# Binding a lipocalin-like bacterial protein with a nanobody: effects of loop mutations

The target is a lipocalin-like domain-containing protein from bacteria; lipocalins are typically small barrel-shaped proteins that carry small greasy molecules. The binder is a nanobody, which meets its target mainly through three loops, CDR1 to CDR3. Every structure and every verdict here is computed; nothing has been measured.

Target sequence: MNKSEKAVLGAWRITDMEVWDADYFDSEVPAHITLRDDLTGAFQFGLVQGDIDARVGGVGGVALVEFSWSGFDENDPMSGRGWLEVTGDQAQGRIFIHLGDDSAFTAVRAG

Starting nanobody: QVQLVESGGGLVQAGGSLRLSCTASGRTDSLKVVAWFRQAPGKERDRVSAIYWKVDITWYHDSVKGRFTISRDNAKNTVYLQMNSLKPEDTAVYYCAAATSHRGPSERYFDYWGQGTQVTVSS

Both chains are numbered sequentially from their first residue, not by an antibody scheme.

The target site is strongly acidic. D21, D23, E28, D73, E74, D76 and D101 supply negative charge, while W20, Y24, L47 and L99 offer aromatic or greasy surface. In the starting design, K32 in CDR1 forms salt bridges with D73, E74 and D76. CDR2 lays Y52, K54, V55, I57 and W59 across W20 to S27 and L47. In CDR3, H102 reaches D73, while R103, P105, S106 and Y109 line the stretch from L99 to D101.

## 1. Positions 54 and 104

This mutant of the starting design combines K to S at position 54 with G to L at position 104. K54, in CDR2, packs against target L47 and E74; G104, in CDR3, only lightly meets W20 and D101. The mutant is predicted to bind far more weakly, and the starting design remains the best design so far. The model finds no reliable placement, so no new contacts can be read. Serine's loss of positive charge near E74 may contribute, but the two mutations cannot be separated.

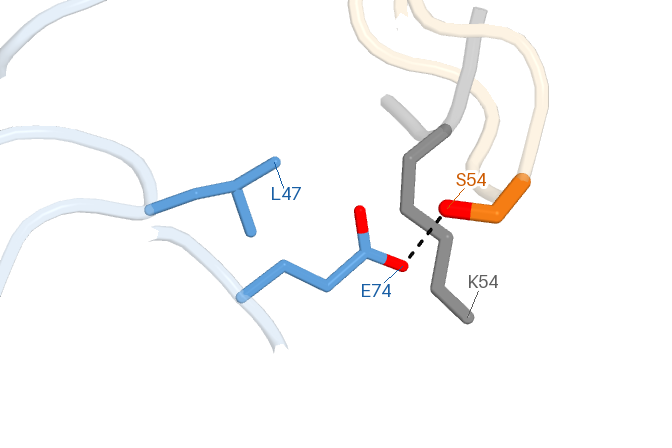
K to S at position 54 near target L47 and E74, with the old side chain gray, the new one orange and target residues blue. Here and below, any dashes link polar atoms that lie close in one sampled model; only those that persist from model to model count as bonds in the text.

## 2. Positions 104 and 105

Here G to I at position 104 joins P to A at position 105. G104 lies lightly against W20 and D101, and its CDR3 neighbor P105 packs on V19 and D101. The calculation strongly disfavors the pair, which is not carried forward. The complex again lacks a trustworthy pose. A bulky side chain replacing glycine is a plausible problem, though the loss of proline could also matter.

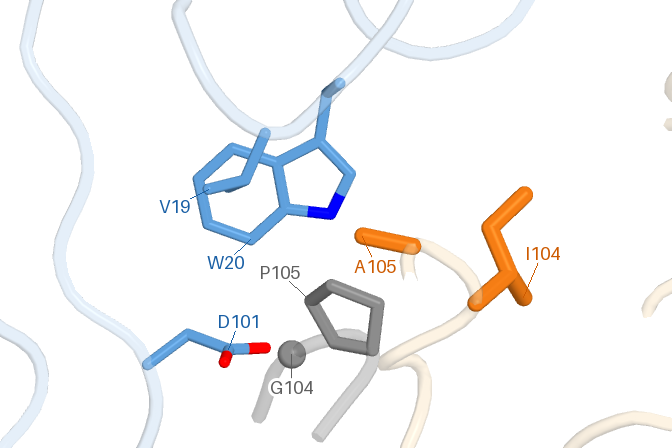
G to I at position 104 and P to A at position 105, with target V19, W20 and D101.

## 3. Position 104

This mutant carries a single mutation, G to Y at position 104, where the glycine has only slight contact with W20 and D101. It is much less likely to bind, by the model, and the best design so far stands. With no dependable pose, the contacts cannot explain the loss. Because the mutation is alone, the penalty belongs to tyrosine here, probably because of its size.

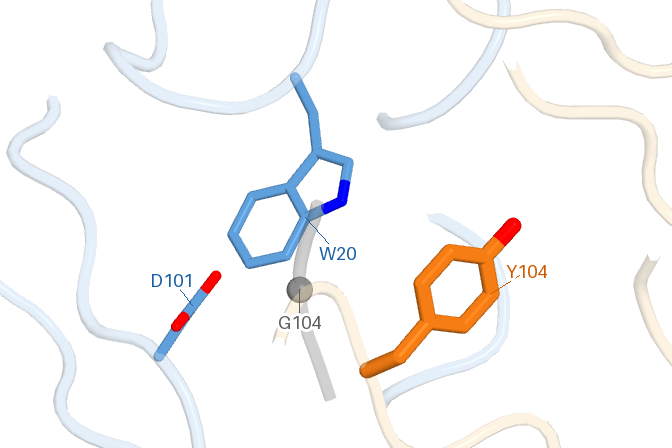
G to Y at position 104, with target W20 and D101.

## 4. Positions 55 and 106

The mutations are V to G at position 55 and S to T at position 106. V55, in CDR2, packs on Y24, S27 and L47; S106, in CDR3, hydrogen-bonds to D101 through both backbone and side chain. The mutant is expected to be a weaker binder and is set aside. T106 keeps both bonds to D101, whereas G55 has no steady contact. K32 also loses its salt bridge with D73, while K65 gains one with D21. The loss of valine's greasy side chain is a likely contributor, though not an isolated one.

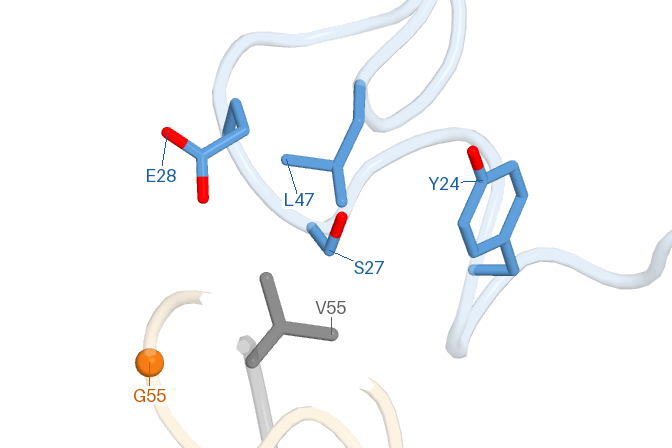
V to G at position 55, with target Y24, S27, E28 and L47.

## 5. Position 102

The single mutation is H to L at position 102, in CDR3. H102 packs on Y24, L47 and D73, and bonds to D73 through both its backbone and its side chain. The leucine mutant is predicted to weaken binding greatly, leaving the best design so far unchanged. No confident arrangement emerges to show new contacts. Leucine cannot hydrogen-bond through its side chain, which probably suits the acidic D73 poorly.

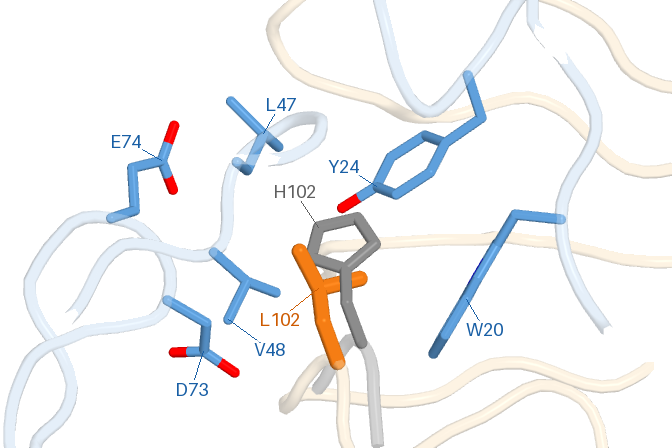
H to L at position 102, with target W20, Y24, L47, V48, D73 and E74.

## 6. Positions 57 and 103

This mutant pairs I to S at position 57 with R to K at position 103. I57, in CDR2, packs on D23; R103, in CDR3, shares a backbone-to-backbone hydrogen bond with D101. The pair is predicted to strengthen binding and becomes the best design so far. S57 hydrogen-bonds to the backbone of D23 and packs on D23 and Y24, while T58 gains a backbone bond to D23. K103 keeps its bond to D101 and adds packing on G100, though W59 loses its hydrogen bond to D21. A small polar residue plausibly suits D23 better than isoleucine, but the credit cannot be divided.

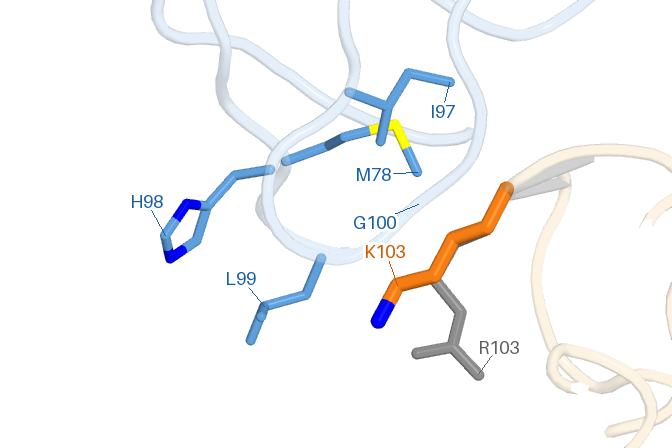
R to K at position 103, with target M78, I97, H98, L99 and G100.

## 7. Position 53

Now W to L is made at position 53, in CDR2, where the tryptophan has no steady contact with the target. The mutant is expected to be a stronger binder, and L53 is carried forward into the best design so far. Leucine does not touch the target steadily either. The one recorded shift is at K32, which trades its salt bridge with E74 for packing against it. These contacts do not explain the gain.

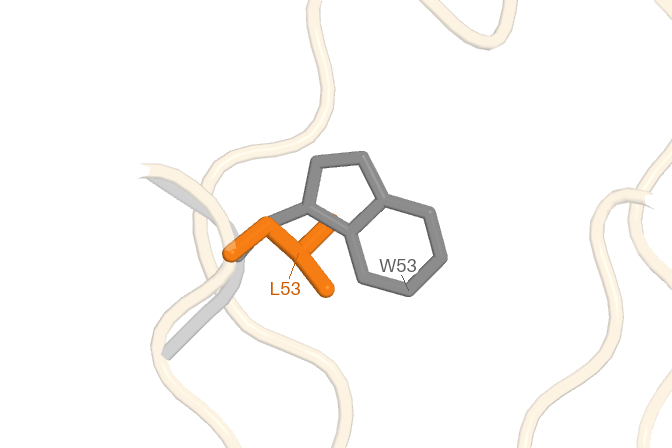
W to L at position 53, where no target residue is close enough to be drawn.

## 8. Positions 57 and 105

The new mutations are S to R at position 57 and P to A at position 105. S57 bonds to the backbone of D23 and packs on D23 and Y24; P105 packs on V19 and D101. Together they are disfavored by the calculation, and neither is kept. R57 retains only packing on D23, without a salt bridge, and T58 loses its bond to D23. A105 gains a backbone bond to D101 while S106 loses its own. Positive charge alone apparently does not make up for the serine's lost contacts, although A105 may share the blame.

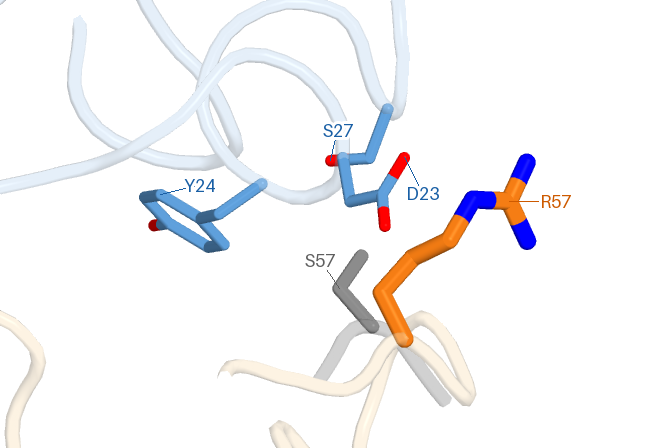
S to R at position 57, with target D23, Y24 and S27.

## 9. Positions 55 and 57

Two CDR2 mutations are made together: V to S at position 55 and S to Y at position 57. V55 now packs on S27, E28 and L47, while S57 holds the backbone of D23 and packs on D23 and Y24. The mutant is predicted to bind much more weakly and is dropped. Its pose is too uncertain for contacts to be read. Serine offers less greasy surface to L47, and tyrosine is far bulkier than serine; either could be responsible.

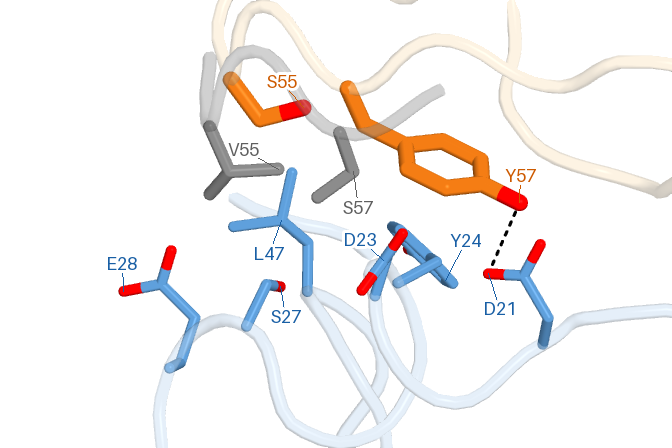
V to S at position 55 and S to Y at position 57, with target D21, D23, Y24, S27, E28 and L47.

## 10. Positions 102 and 109

This mutant has H to R at position 102 and Y to I at position 109, both in CDR3. H102 packs on Y24, L47, D73 and E74 and bonds to D73; Y109 packs on L99, G100 and D101 and bonds to the backbone of G100. By the model, binding is about as likely as before, so the best design so far is retained. R102 forms salt bridges with D73 and E74 and keeps the backbone bond to D73, but I109 packs only on G100. Arginine's charge may offset what the tyrosine gave, an inference the pair cannot prove.

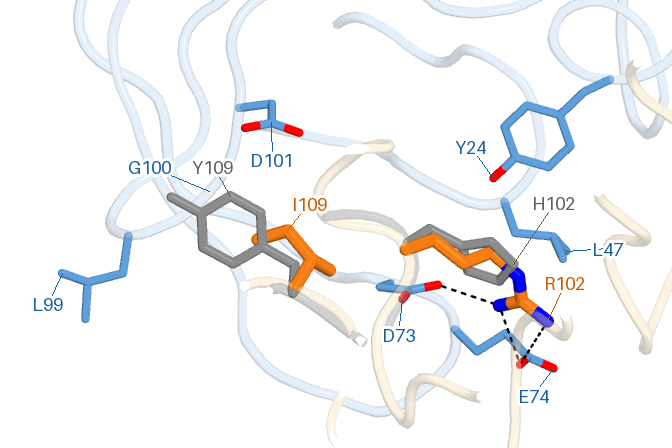
H to R at position 102 and Y to I at position 109, with target Y24, L47, D73, E74, L99, G100 and D101.

## 11. Positions 57 and 102

S to D at position 57 is combined with H to Q at position 102. S57 contacts D23 and Y24, including a bond to the backbone of D23, and H102 packs around D73 and bonds to it. The calculation disfavors this mutant heavily, and it goes no further. No pose is firm enough to interpret. Aspartate brings negative charge close to D23, a likely source of repulsion, but the effect of glutamine remains unresolved.

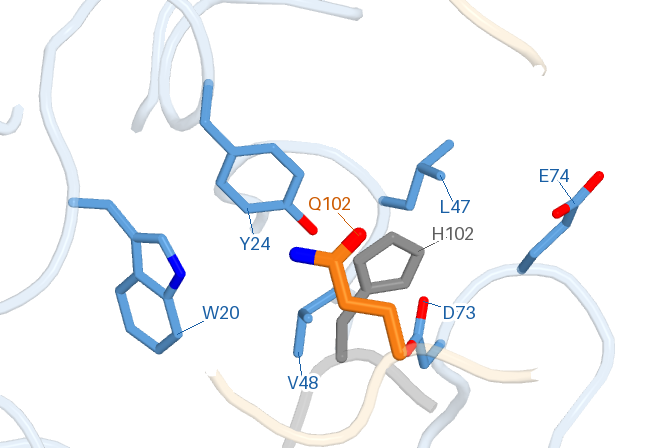
H to Q at position 102, with target W20, Y24, L47, V48, D73 and E74.

## 12. Positions 102 and 109

The same two CDR3 positions as in mutant 10 now take H to I at position 102 and Y to H at position 109. H102 bonds to D73 and packs on Y24, L47, D73 and E74, while Y109 packs on L99, G100 and D101 and bonds to G100. Binding is predicted to be far weaker, and the mutant is rejected. I102 keeps the backbone bond to D73 but has no side-chain bond; H109 bonds to D101 yet no longer packs on L99. Y52 gains a bond to W20, and R108 a salt bridge with D101. Replacing a polar side chain with a greasy one beside D73 is a reasonable suspect.

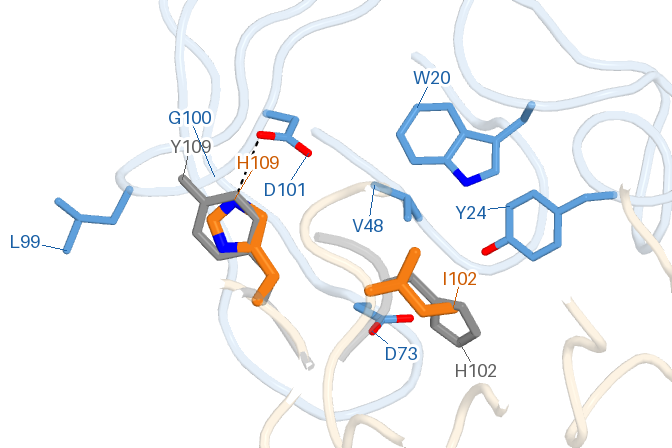
H to I at position 102 and Y to H at position 109, with target W20, Y24, V48, D73, L99, G100 and D101.

## 13. Positions 52 and 104

Y to D at position 52 accompanies G to A at position 104. Y52, in CDR2, packs on the aromatic W20 and Y24; G104 lies lightly against W20 and D101. This mutant is much less likely to bind, by the model, and the best design so far holds. There is no reliable complex to inspect. Aspartate removes an aromatic ring and adds negative charge to an acidic site, but alanine's share is unknown.

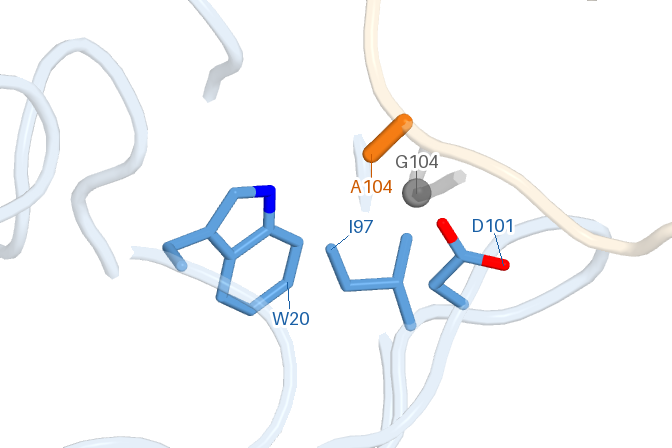
G to A at position 104, with target W20, I97 and D101.

## 14. Positions 52 and 54

Both mutations fall in CDR2: Y to T at position 52 and K to Y at position 54. Y52 packs on W20 and Y24, and K54 on L47 and E74. The pair is expected to be a much weaker binder and is not adopted. The model again commits to no placement. Threonine lacks the ring that faces W20 and Y24, and tyrosine lacks lysine's charge near E74; either loss could matter.

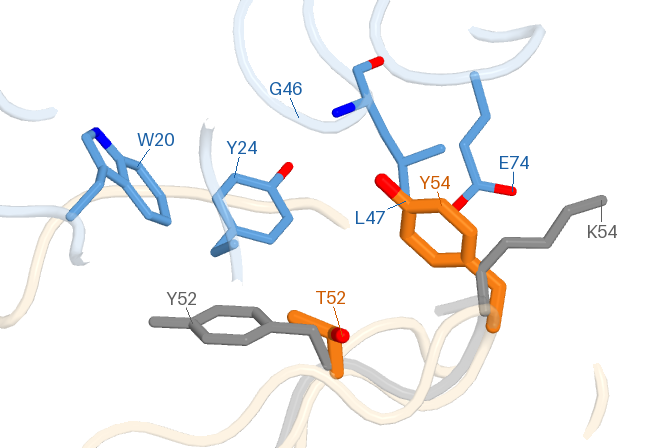
Y to T at position 52 and K to Y at position 54, laid onto the earlier design's pose, with target W20, Y24, G46, L47 and E74.

## 15. Positions 102 and 106

This mutant changes H to P at position 102 and S to G at position 106. H102 bonds to D73 through backbone and side chain; S106 does the same with D101. The calculation finds the mutant strongly disfavored, so both original residues stay. No contacts can be trusted in its unsettled pose. Neither proline nor glycine has a side chain able to hydrogen-bond, which likely hurts beside two aspartates.

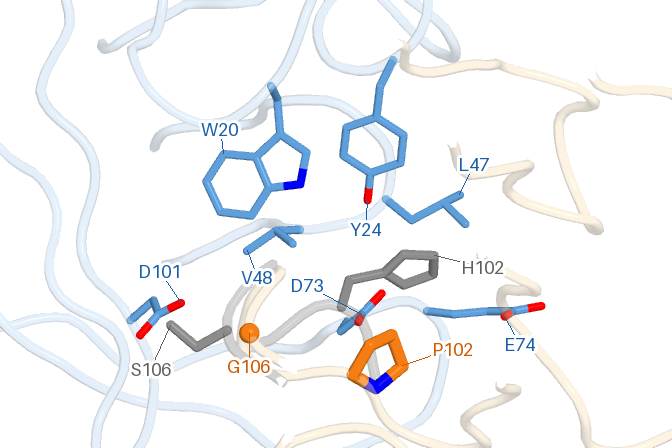
H to P at position 102 and S to G at position 106, with target W20, Y24, L47, V48, D73, E74 and D101.

## 16. Position 59

W to R is the only mutation, at position 59 in CDR2, where the tryptophan packs on D21. The mutant is predicted to bind far more weakly, and W59 is retained. Yet R59 gains a salt bridge with D21, packing on W20 and D21, and bonds to the backbones of E18 and V19. Elsewhere, K54 loses packing on E74, V55 on E28, and T58 its bond to D23. The local gains do not explain so large a loss.

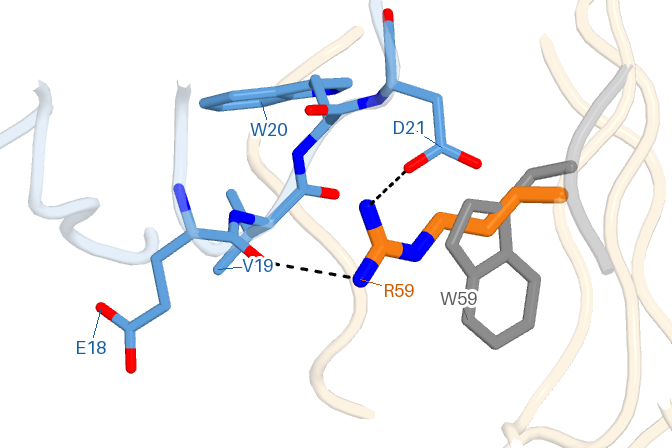
W to R at position 59, with target E18, V19, W20 and D21.

## 17. Position 105

The mutation is P to F at position 105, in CDR3, where the proline packs on V19 and D101. The phenylalanine mutant is predicted to weaken binding, and P105 is kept. F105 makes a backbone bond to D101 but loses the packing on V19 and D101, and K54 no longer packs on E74. Greater aromatic bulk evidently does not guarantee better packing here.

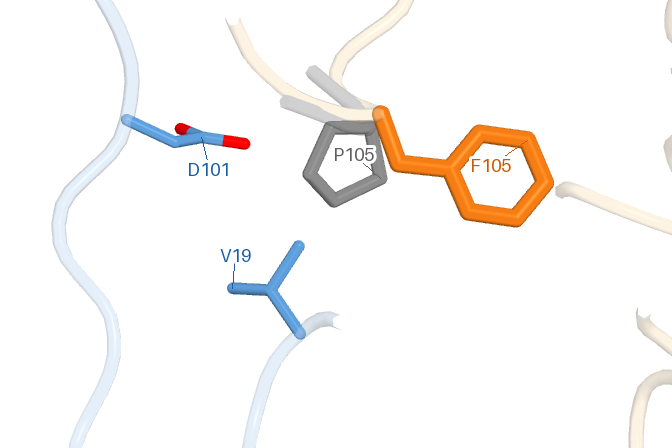
P to F at position 105, with target V19 and D101.

## The overall best design

The overall best is the mutant from section 7. It differs from the starting design by I to S at position 57, R to K at position 103 and W to L at position 53, and is predicted to bind far more tightly than the start.

Final nanobody: QVQLVESGGGLVQAGGSLRLSCTASGRTDSLKVVAWFRQAPGKERDRVSAIYLKVDSTWYHDSVKGRFTISRDNAKNTVYLQMNSLKPEDTAVYYCAAATSHKGPSERYFDYWGQGTQVTVSS

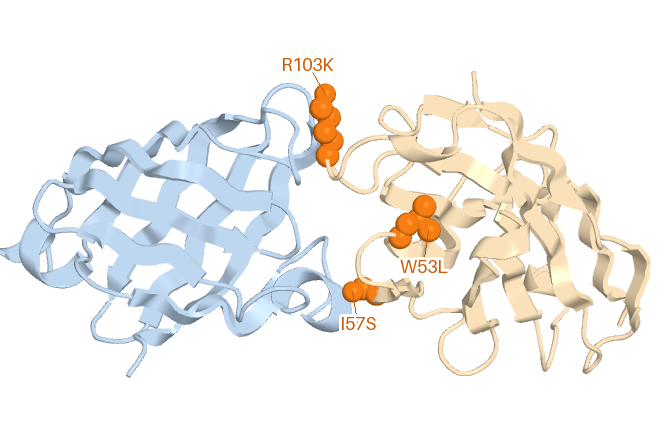
The whole final complex, with the target pale blue, the binder pale orange and the side chains that differ from the start shown as orange spheres.

## What this target wants from a binder

The predictions favor a binder that answers the target's acidic surface with positive charge and hydrogen bonds, while keeping aromatic and greasy contacts. K32 sits among D73, E74 and D76 and is never mutated, so its value is inferred from contacts alone. Position 102 favors a side chain that can engage D73: histidine serves well, arginine is tolerated alongside I109, and leucine alone is strongly disfavored. Glutamine fails only in company with D57, so it remains untested by itself.

In CDR2, the evidence supports keeping W59, since even a charge-matched arginine fares far worse. Y52 against W20 and Y24, K54 near L47 and E74, and V55 against L47 also look worth keeping, though their replacements were all tested in pairs. Position 57 appears to prefer a small polar serine beside D23; arginine, tyrosine and aspartate all appear in weaker pairs. Leucine at position 53 is favored without any contact to explain it.

In CDR3, position 104 is best left as glycine: tyrosine alone is strongly disfavored, and alanine, leucine and isoleucine appear only in failing pairs. P105 is preferred over phenylalanine, and probably over alanine. S106 should keep its bonds to D101; threonine preserves them, but its own effect is unresolved. Lysine at 103 and tyrosine at 109 are reasonable choices with less certain support. Above all, the predictions advise against added negative charge, greasy replacements facing D73, and bulk at position 104.